# A nanobody against a TIM barrel domain protein

The target was a xylose isomerase-like TIM barrel domain-containing protein. The site combined β-strands, a neighbouring helix and nearby loops. Nothing was measured: every structure and outcome here is a computational prediction.

Target sequence: MDPAQFRKLCEERGISIPSTGTGFEELEKDPQAVADRAKALGAKYVMCAWIPHKKGEFNKENADRAIAAFNKGGKVLREKWDNLQISCAWPHGDETLLDYMIRNTDPNYVALQMDVMWTHFGGGNPVGLLQQYGKRWVSLHLKDFRKGAPRDMTGLTGPENDVPLGQGELDIPGILRESNKLGIKHMFIEDESDLELENLPKSIAYLRSLKY

Starting nanobody: DVQLVESGGGLVQPGGSLRLSCAASGRISSTIATGWFRQAPGKAREFVVAIIGPDYTLDAVSLEGRFTISRDNAKNTVYLQINSLRPEDTAVYYCASSSSGTISLDNLEAWFQYWGQGTLVTVSS

The predicted pose of the binder on its target:
């Protein structure tokens, strides 16, 4: 089904399509094709979840490449299709490189999505980063991390460390309270373990127990 | 592609009950969620109830427990029991399912990937 037919079907059923995905290299090489697809789907955000780098070695050269691609791609998207932004998930906890990328990307073109588990894994503080960069954040991926599991800056951990929300070591209540203060409305529960059928209901039930 | 076919709609009187069925072409027990939405004339489609995972039920608080979902894995069918029917329950009822491990909390409808054609329930006024 082509994107325009899918969008029409969703609109007839009252379904919105708030974001769509892109590969980094596609966005870098052909941002117009990305923009055309996002427009046909009626998306407000184009999400790029991964920036190319050697496993475990995200560095300034990788950040510079991403900054250039996001600013150029974001400009193309914005000039062709009003109100379209790149949502960039920054999964690593290197706050120096994160700050560098935030300072060097245009907020009119580039918004931020926080993956709270990967931020924690890399040594970052999700609540602190929400407070520090405020309105740059537009969405969250909620995922918890097994208590006492090893953490480092590699960006790699086993699926056994992906546990239901509330059963790990992240401050999920603190993250939710801060996100509410910031008016962040786009939140996702993500489970990439081998037990998602069992775990996703537990995460949903936990979040319902907190809402209030 | 998963296909979902609803049945059991019709005309009912206020205070009555109705049971809707949703037959699936794919194995329902392996989906992450299966549930029901409804769309009254001229209104947006709204969430009613879903089974998530083996047996967790998520229901719309505004419907006050009048809607009960159940699943029969042997028949590959999900049911919606509607009790104490009211005229405002008049709507097209849709069965939907999802195999996505990523749920959008601000747009639950977007989490559901596969949709039936709907079955009309009319409650006489």
């Amino acid at each position: 089904m082509d994107p325009a037919q899918f969008r029409k079907l969703c609109e007839e059923r009252g379904i919105s399509i708030p974001s769509t995905g892109t590969g980094f290299e596609e966005l870098e090489k052909d941002p117009q094709a990305v923009a055309d697809r996002a427009k046909a789907l009626g998306a407000k955000y184009v999400m790029c979840a991964w920036i190319p780098h050697k496993k475990g070695e995200f560095n300034k050269e990788n950040a510079d490449r991403a900054i250039a691609a996001f600013n150029k791609g974001g400009k193309v998207l914005r000039e062709k299709w009003d109100n379209l932004q790149i949502s960039c998930a920054w999964p690593h906890g290197d706050e120096t490189l994160l700050d560098y990328m935030i300072r060097n990307t245009d907020p009119n073109y580039v918004a931020l999505q926080m993956d709270v588990m990967w931020t924690h894994f890399g040594g970052g503080n999700p609540v602190g980063l929400l407070q520090q960069y405020g309105k740059r954040w537009v969405s969250l991926h909620l995922k918890d991390f097994r208590k006492g599991a090893p953490r480092d800056m590699t960006g790699l951990t086993g699926p056994e460390n992906d546990v239901p929300l509330g059963q790990g070591e992240l401050d999920i209540p603190g993250i939710l309270r801060e996100s509410n203060k910031l008016g962040i409305k786009h939140m996702f529960i993500e489970d990439e373990s081998d037990l998602e059928l069992e775990n996703l209901p537990k995460s949903i039930a936990y979040l319902r127990s907190l809402k209030y | 592609d998963v296909q979902l076919v609803e049945s059991g709609g019709g005309l009912v009187q206020p205070g009555g009950s109705l049971r809707l069925s949703c037959a699936a072409s794919g194995r329902i027990s392996s989906t992450i969620a299966t549930g029901w939405f409804r769309q009254a004339p001229g209104k947006a489609r709204e969430f009613v109830v879903a089974i998530i995972g083996p047996d967790y039920t998520l229901d719309a608080v505004s419907l006050e427990g009048r809607f009960t979902i159940s699943r029969d894995n042997a028949k590959n069918t999900v049911y919606l029991q509607i009790n104490s029917l009211r005229p405002e329950d008049t709507a097209v009822y849709y069965c939907a399912s999802s195999s996505s491990g990523t749920i959008s909390l601000d747009n639950l409808e977007a989490w559901f990937q596969y949709w039936g054609q709907g079955t009309l329930v009319t409650v006489s006024s």

Numbering runs sequentially along each chain, not by an antibody scheme. The binder's CDR3 hydrogen-bonded backbone to backbone with the target strand from Met187 to Asp191, while CDR1 and CDR2 lay against the helix from Glu196 to Arg208. Each step made replacements in the incumbent, the best binder so far, and was compared with it.

## The strand edge and the helix face

Step 1 changed glycine 53 to phenylalanine, glycine 101 to asparagine and asparagine 107 to leucine. On the target, the first had grazed Leu197 and Pro201, the second had bonded to Asp191's backbone, and the third to Ser16. The modelled interface deteriorated sharply, leaving no reliable pose. Crowding at either glycine was a possible cause.

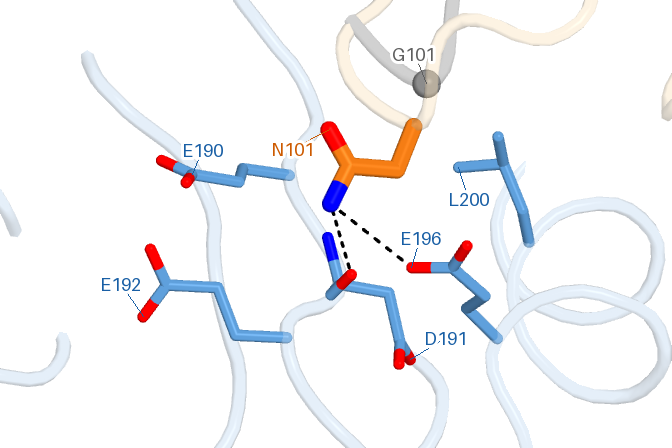
Glycine 101 to asparagine near target Asp191 and Glu196, with the old residue gray, the new orange and the target blue. These views use one predicted model apiece and draw its polar contacts as dashes; the description keeps to bonds found in a majority of the models.

Step 2 combined isoleucine 32 to asparagine, leucine 58 to aspartate and serine 104 to leucine. These had packed, respectively, on the target's Glu196, Leu197 and Leu200, on Arg208, and on Phe188. A large predicted loss followed, with no dependable placement, perhaps because two hydrophobic contacts had turned polar.

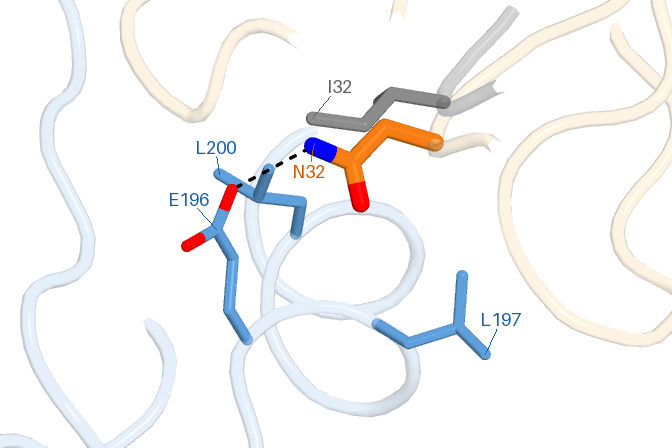
Isoleucine 32 to asparagine beside target Glu196, Leu197 and Leu200.

In step 3, glycine 53 and tyrosine 56 each went to serine, and isoleucine 103 to valine. Tyr56 had covered target Pro201 and Ala205; Ile103 had paired with target Ile189 and packed against it and Ile204. The modelled interface deteriorated greatly and its pose became uncertain. Shrinking both packing residues may have left gaps.

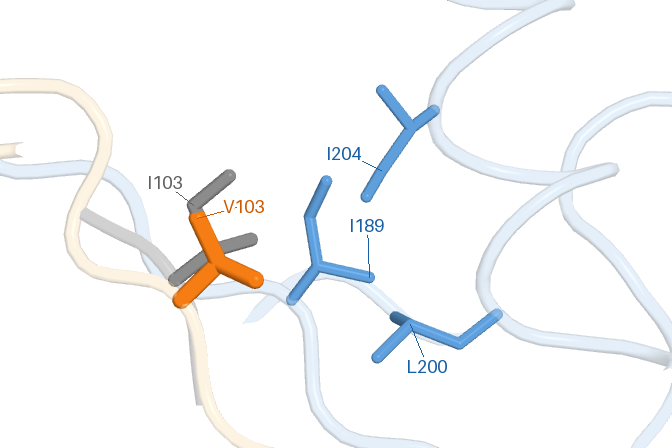
Isoleucine 103 to valine among target Ile189, Leu200 and Ile204.

## Around the target's Arg208

Step 4 changed only aspartate 59 to glutamate, at a salt bridge to target Arg208. The modelled interface was about as good as before, and the incumbent stayed. Glu59 made no steady contact, but binder Tyr56 gained a hydrogen bond to Arg208, while binder Leu105 lost target Leu207. The salt bridge therefore seemed dispensable.

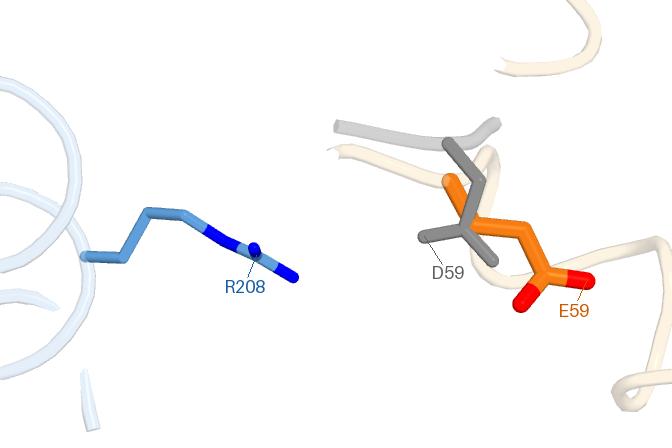
Aspartate 59 to glutamate near target Arg208.

Step 5 paired serine 30 to tyrosine with tyrosine 56 to lysine. The serine had only brushed target Leu197, whereas the tyrosine had rested on the helix. The predicted loss was large, and no clear pose emerged. Lysine plausibly made a poor cover for a nonpolar patch near an arginine.

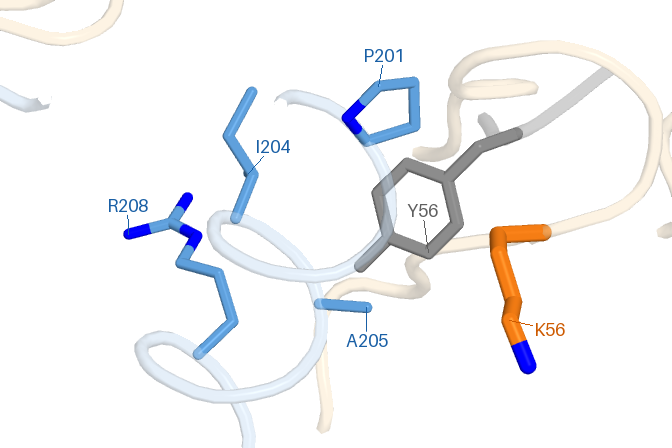
Tyrosine 56 to lysine by target Pro201, Ala205 and Arg208.

## CDR3 and its surroundings

Step 6 took aspartate 59 to glycine, serine 104 to valine and aspartate 106 to lysine. The first two had met target Arg208 and Phe188; the third had packed on target Lys185 and hydrogen-bonded to His186. The modelled interface deteriorated severely, with no trustworthy pose. Repulsion from Lys185 may have contributed.

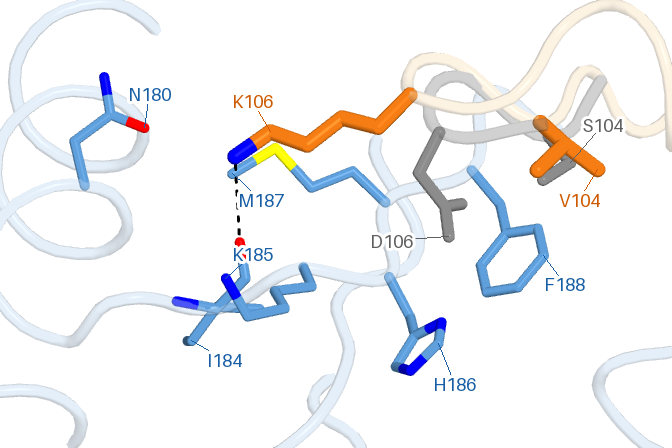
Aspartate 106 to lysine and serine 104 to valine near target Lys185, His186 and Phe188.

Step 7 changed glycine 53 to arginine and glutamate 109 to tyrosine, the latter having skimmed target Arg13, Gly14 and Ile15. A heavy predicted loss resulted, and the binder could not be placed with confidence. Such faint original contacts did not explain it.

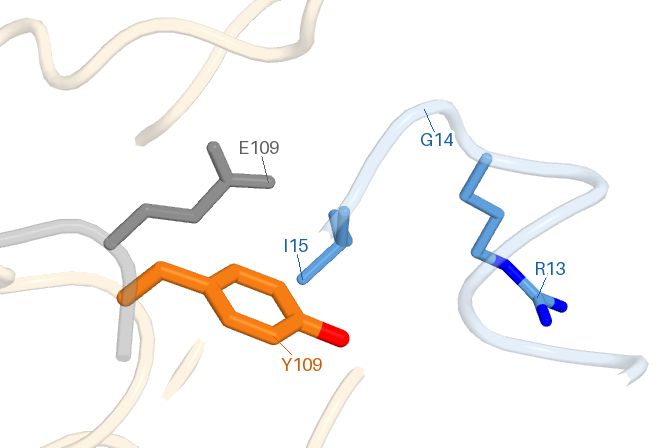
Glutamate 109 to tyrosine beside target Arg13, Gly14 and Ile15.

Step 8 replaced the hydrogen-bond partners of target His186 and Ser16, turning aspartate 106 to asparagine and asparagine 107 to arginine. The modelled interface deteriorated, less steeply than in the earlier losses, though the pose was again doubtful. Added net positive charge near target Lys185 may have been unfavourable.

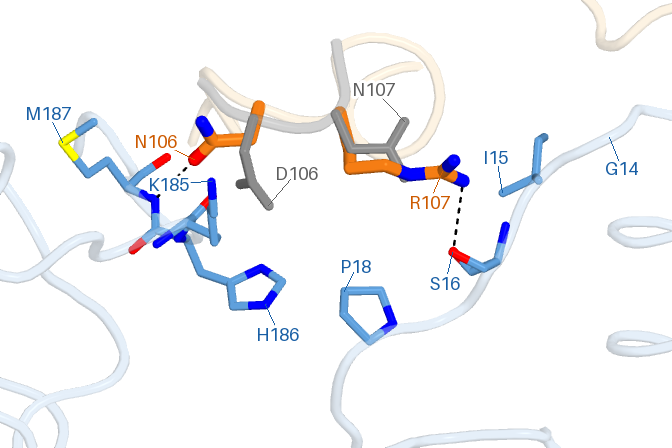
Aspartate 106 to asparagine and asparagine 107 to arginine near target Ser16, Lys185 and His186.

Step 9 brought leucine 58 to lysine and serine 104 to phenylalanine, where the old residues had touched target Arg208 and Phe188. The outcome was a large predicted loss without a settled pose. Either like charges or excess bulk could have been responsible.

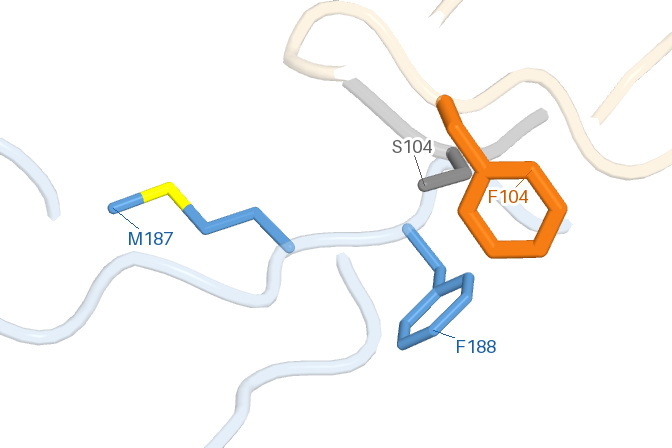
Serine 104 to phenylalanine by target Met187 and Phe188, overlaid on the earlier design's pose.

Step 10 changed glycine 53 to tryptophan, isoleucine 103 to methionine and aspartate 106 to glutamine. These had lain against the target's helix, Ile189 and His186, respectively. The modelled interface deteriorated drastically and gave no credible pose. Tryptophan's bulk was one suspect, but the effects could not be separated.

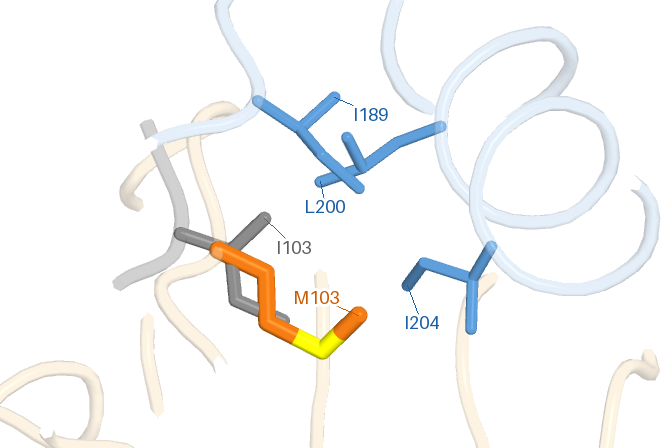
Isoleucine 103 to methionine among target Ile189, Leu200 and Ile204, overlaid on the earlier design's pose.

## Packing along the helix and strand

Step 11 made one replacement, tyrosine 56 to glycine, removing the ring that lay on target Pro201 and Ala205. This alone caused a large predicted loss and an unreliable pose. The ring probably shielded that nonpolar surface, and glycine may also have loosened CDR2.

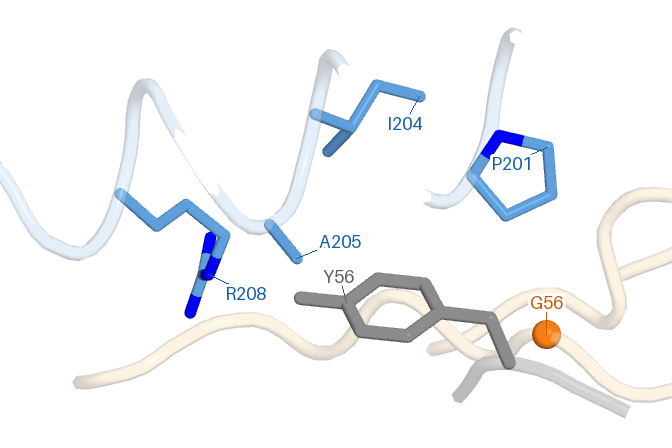
Tyrosine 56 to glycine opposite target Pro201, Ile204 and Ala205.

Step 12 combined isoleucine 103 to leucine, leucine 105 to glycine and glutamate 109 to aspartate. Leu105 had bonded to target Met187's backbone and packed on Met187, Ile189 and Leu207; the other two had touched target Ile189 and, faintly, Ile15. The modelled interface deteriorated badly, leaving the placement unresolved. Glycine probably vacated a hydrophobic pocket.

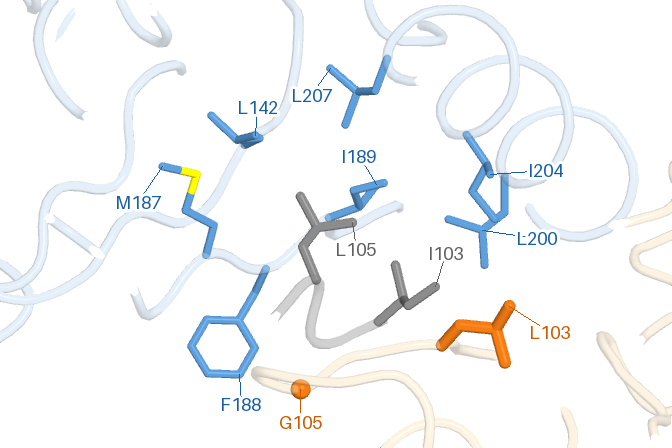
Isoleucine 103 to leucine and leucine 105 to glycine near target Met187, Ile189 and Leu207, overlaid on the earlier design's pose.

Step 13 changed proline 54 to tyrosine, where the proline had scarcely reached target Leu197 and Pro201. The modelled interface improved, and this design became the incumbent. Tyr54 packed on target Leu197 and Glu198, so the longer side chain apparently covered unused helix surface. The binder also gained a hydrogen bond from Tyr56 to target Arg208 and packing from Asp106 onto target His186.

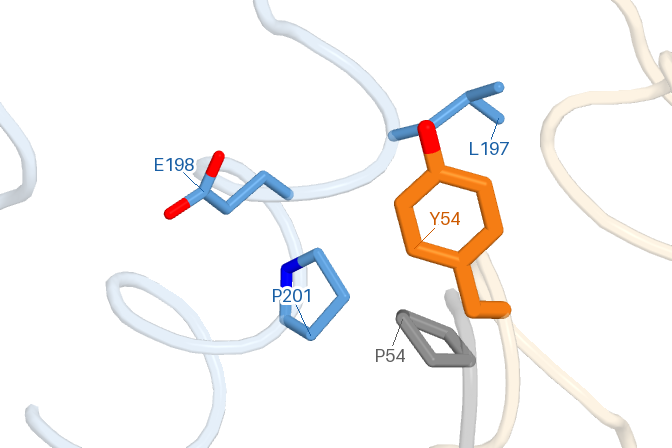
Proline 54 to tyrosine against target Leu197, Glu198 and Pro201.

Step 14 changed glycine 53 to serine, at another light contact with target Leu197 and Pro201. The predicted loss was severe, with no convincing pose. Since even serine was poorly tolerated, the position probably lacked room for a side chain or needed a backbone shape that favours glycine. Either would fit the earlier losses involving it.

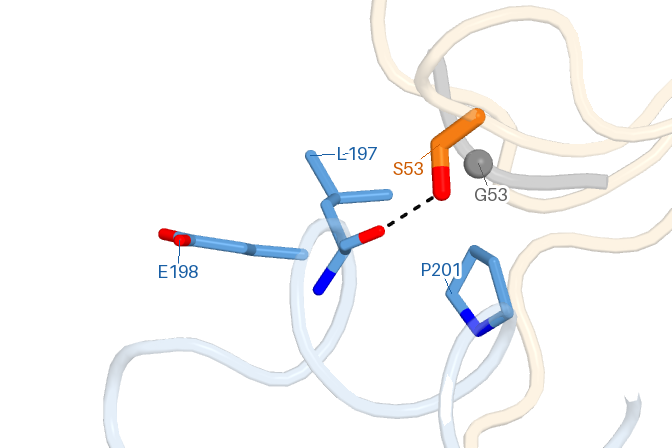
Glycine 53 to serine near target Leu197 and Pro201.

Step 15 took tyrosine 56 to histidine, isoleucine 103 to asparagine and serine 104 to asparagine. Tyr56 had spanned target Pro201, Ile204, Ala205 and Arg208; Ile103 had packed on target Ile189, Leu200 and Ile204, and Ser104 on Phe188. The modelled interface deteriorated steeply and lacked a firm pose. More polar groups likely suited these hydrophobic surfaces poorly.

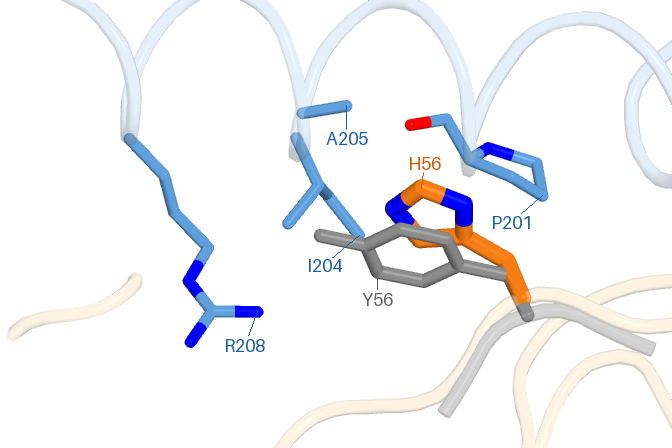
Tyrosine 56 to histidine by target Pro201, Ile204 and Arg208, overlaid on the earlier design's pose.

## Where CDR2 and CDR3 meet the target

Step 16 changed isoleucine 52 to valine, glycine 101 to alanine and threonine 102 to leucine. On the target, these had contacted Pro201 and Ile204, Asp191's backbone, and Phe188, respectively. A predicted gain followed, and all three were carried forward. Val52 kept its contacts. Ala101 kept its hydrogen bond and added packing on target Asp191 and Glu196, while Leu102 reached target Glu190 as well as Phe188. Binder Asp106 lost its packing on target Lys185 and His186. Fuller coverage of the strand may have helped, though no replacement was tested alone.

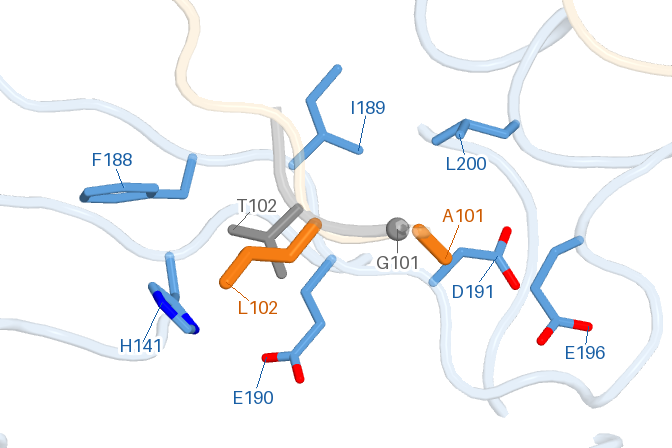
Glycine 101 to alanine and threonine 102 to leucine by target Phe188, Glu190, Asp191 and Glu196.

Step 17 combined glycine 53 to threonine, leucine 58 to glutamate and leucine 102 to tyrosine. These had met the target's Leu197 and Pro201 lightly, its Arg208, and its Phe188 and Glu190. The modelled interface deteriorated sharply, with no secure pose. Given step 14, losing the glycine might have been enough.

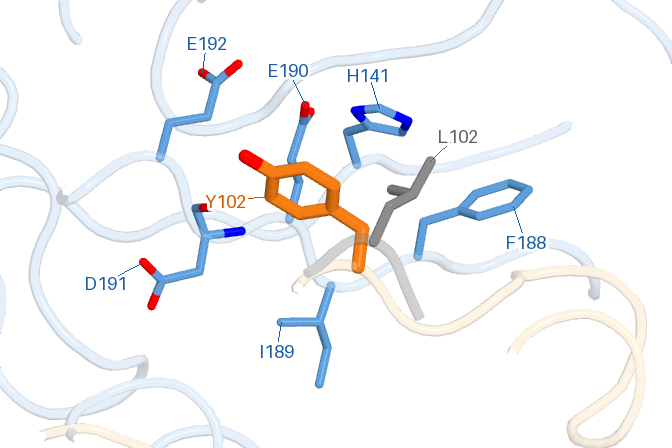
Leucine 102 to tyrosine near target His141, Phe188 and Glu190, overlaid on the earlier design's pose.

Step 18 changed threonine 34 to isoleucine and isoleucine 103 to methionine. Thr34 had no steady contact; Ile103 had bonded to target Ile189's backbone and packed on Leu200 and Ile204. The modelled interface improved, and both replacements were kept. Met103 retained the bond and packed on target Ile189 and Ile204, while Ile34 still had no steady partner. Binder Val52, Leu102 and Asp106 gained target Leu200, His141 and Lys185, respectively, and binder Glu109 lost target Ile15. Flexible methionine may have eased the fit, or Ile34 may have supported the loops. Step 10's loss thus probably owed more to its other replacements.

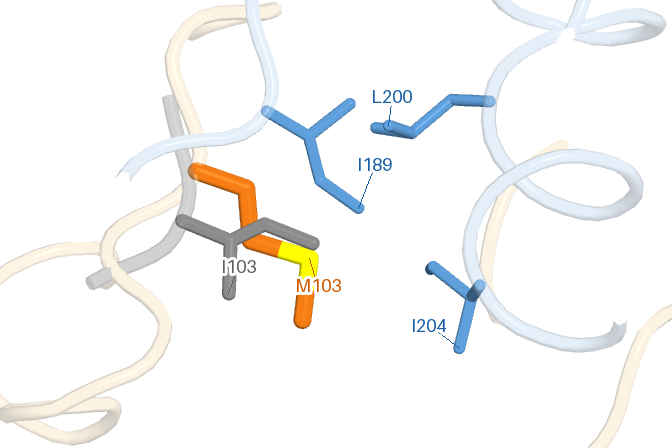
Isoleucine 103 to methionine among target Ile189, Leu200 and Ile204.

## What this target wants from a binder

The best design came from step 18 and carried Ile34, Val52, Tyr54, Ala101, Leu102 and Met103. Its interface was confidently modelled and represented a large predicted gain over the start.

Final nanobody: DVQLVESGGGLVQPGGSLRLSCAASGRISSTIAIGWFRQAPGKAREFVVAIVGYDYTLDAVSLEGRFTISRDNAKNTVYLQINSLRPEDTAVYYCASSSSALMSLDNLEAWFQYWGQGTLVTVSS

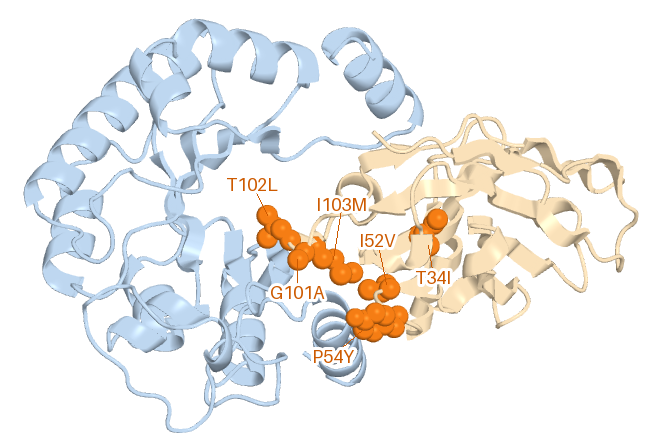
The final complex, with the target pale blue, the binder pale orange and side chains that differ from the start as orange spheres.

The predictions favoured a CDR3 whose positions 101, 103 and 105 paired with the backbone of target Asp191, Ile189 and Met187. The preferred side chains were small alanine at 101 and aliphatic ones at 102, 103 and 105, covering target Phe188, Ile189, Ile204 and Leu207. Against the helix, they favoured tyrosines at binder positions 54 and 56, glycine at 53, and hydrophobic residues at 32, 52 and 58. The salt bridge from binder Asp59 appeared optional.

The clearest things to avoid were a side chain at binder position 53 and stripping the ring from 56. Larger residues at 104, loss of the acid at 106, and polar or charged substitutes at hydrophobic contacts also accompanied predicted losses, but only in combinations, so those warnings remained tentative.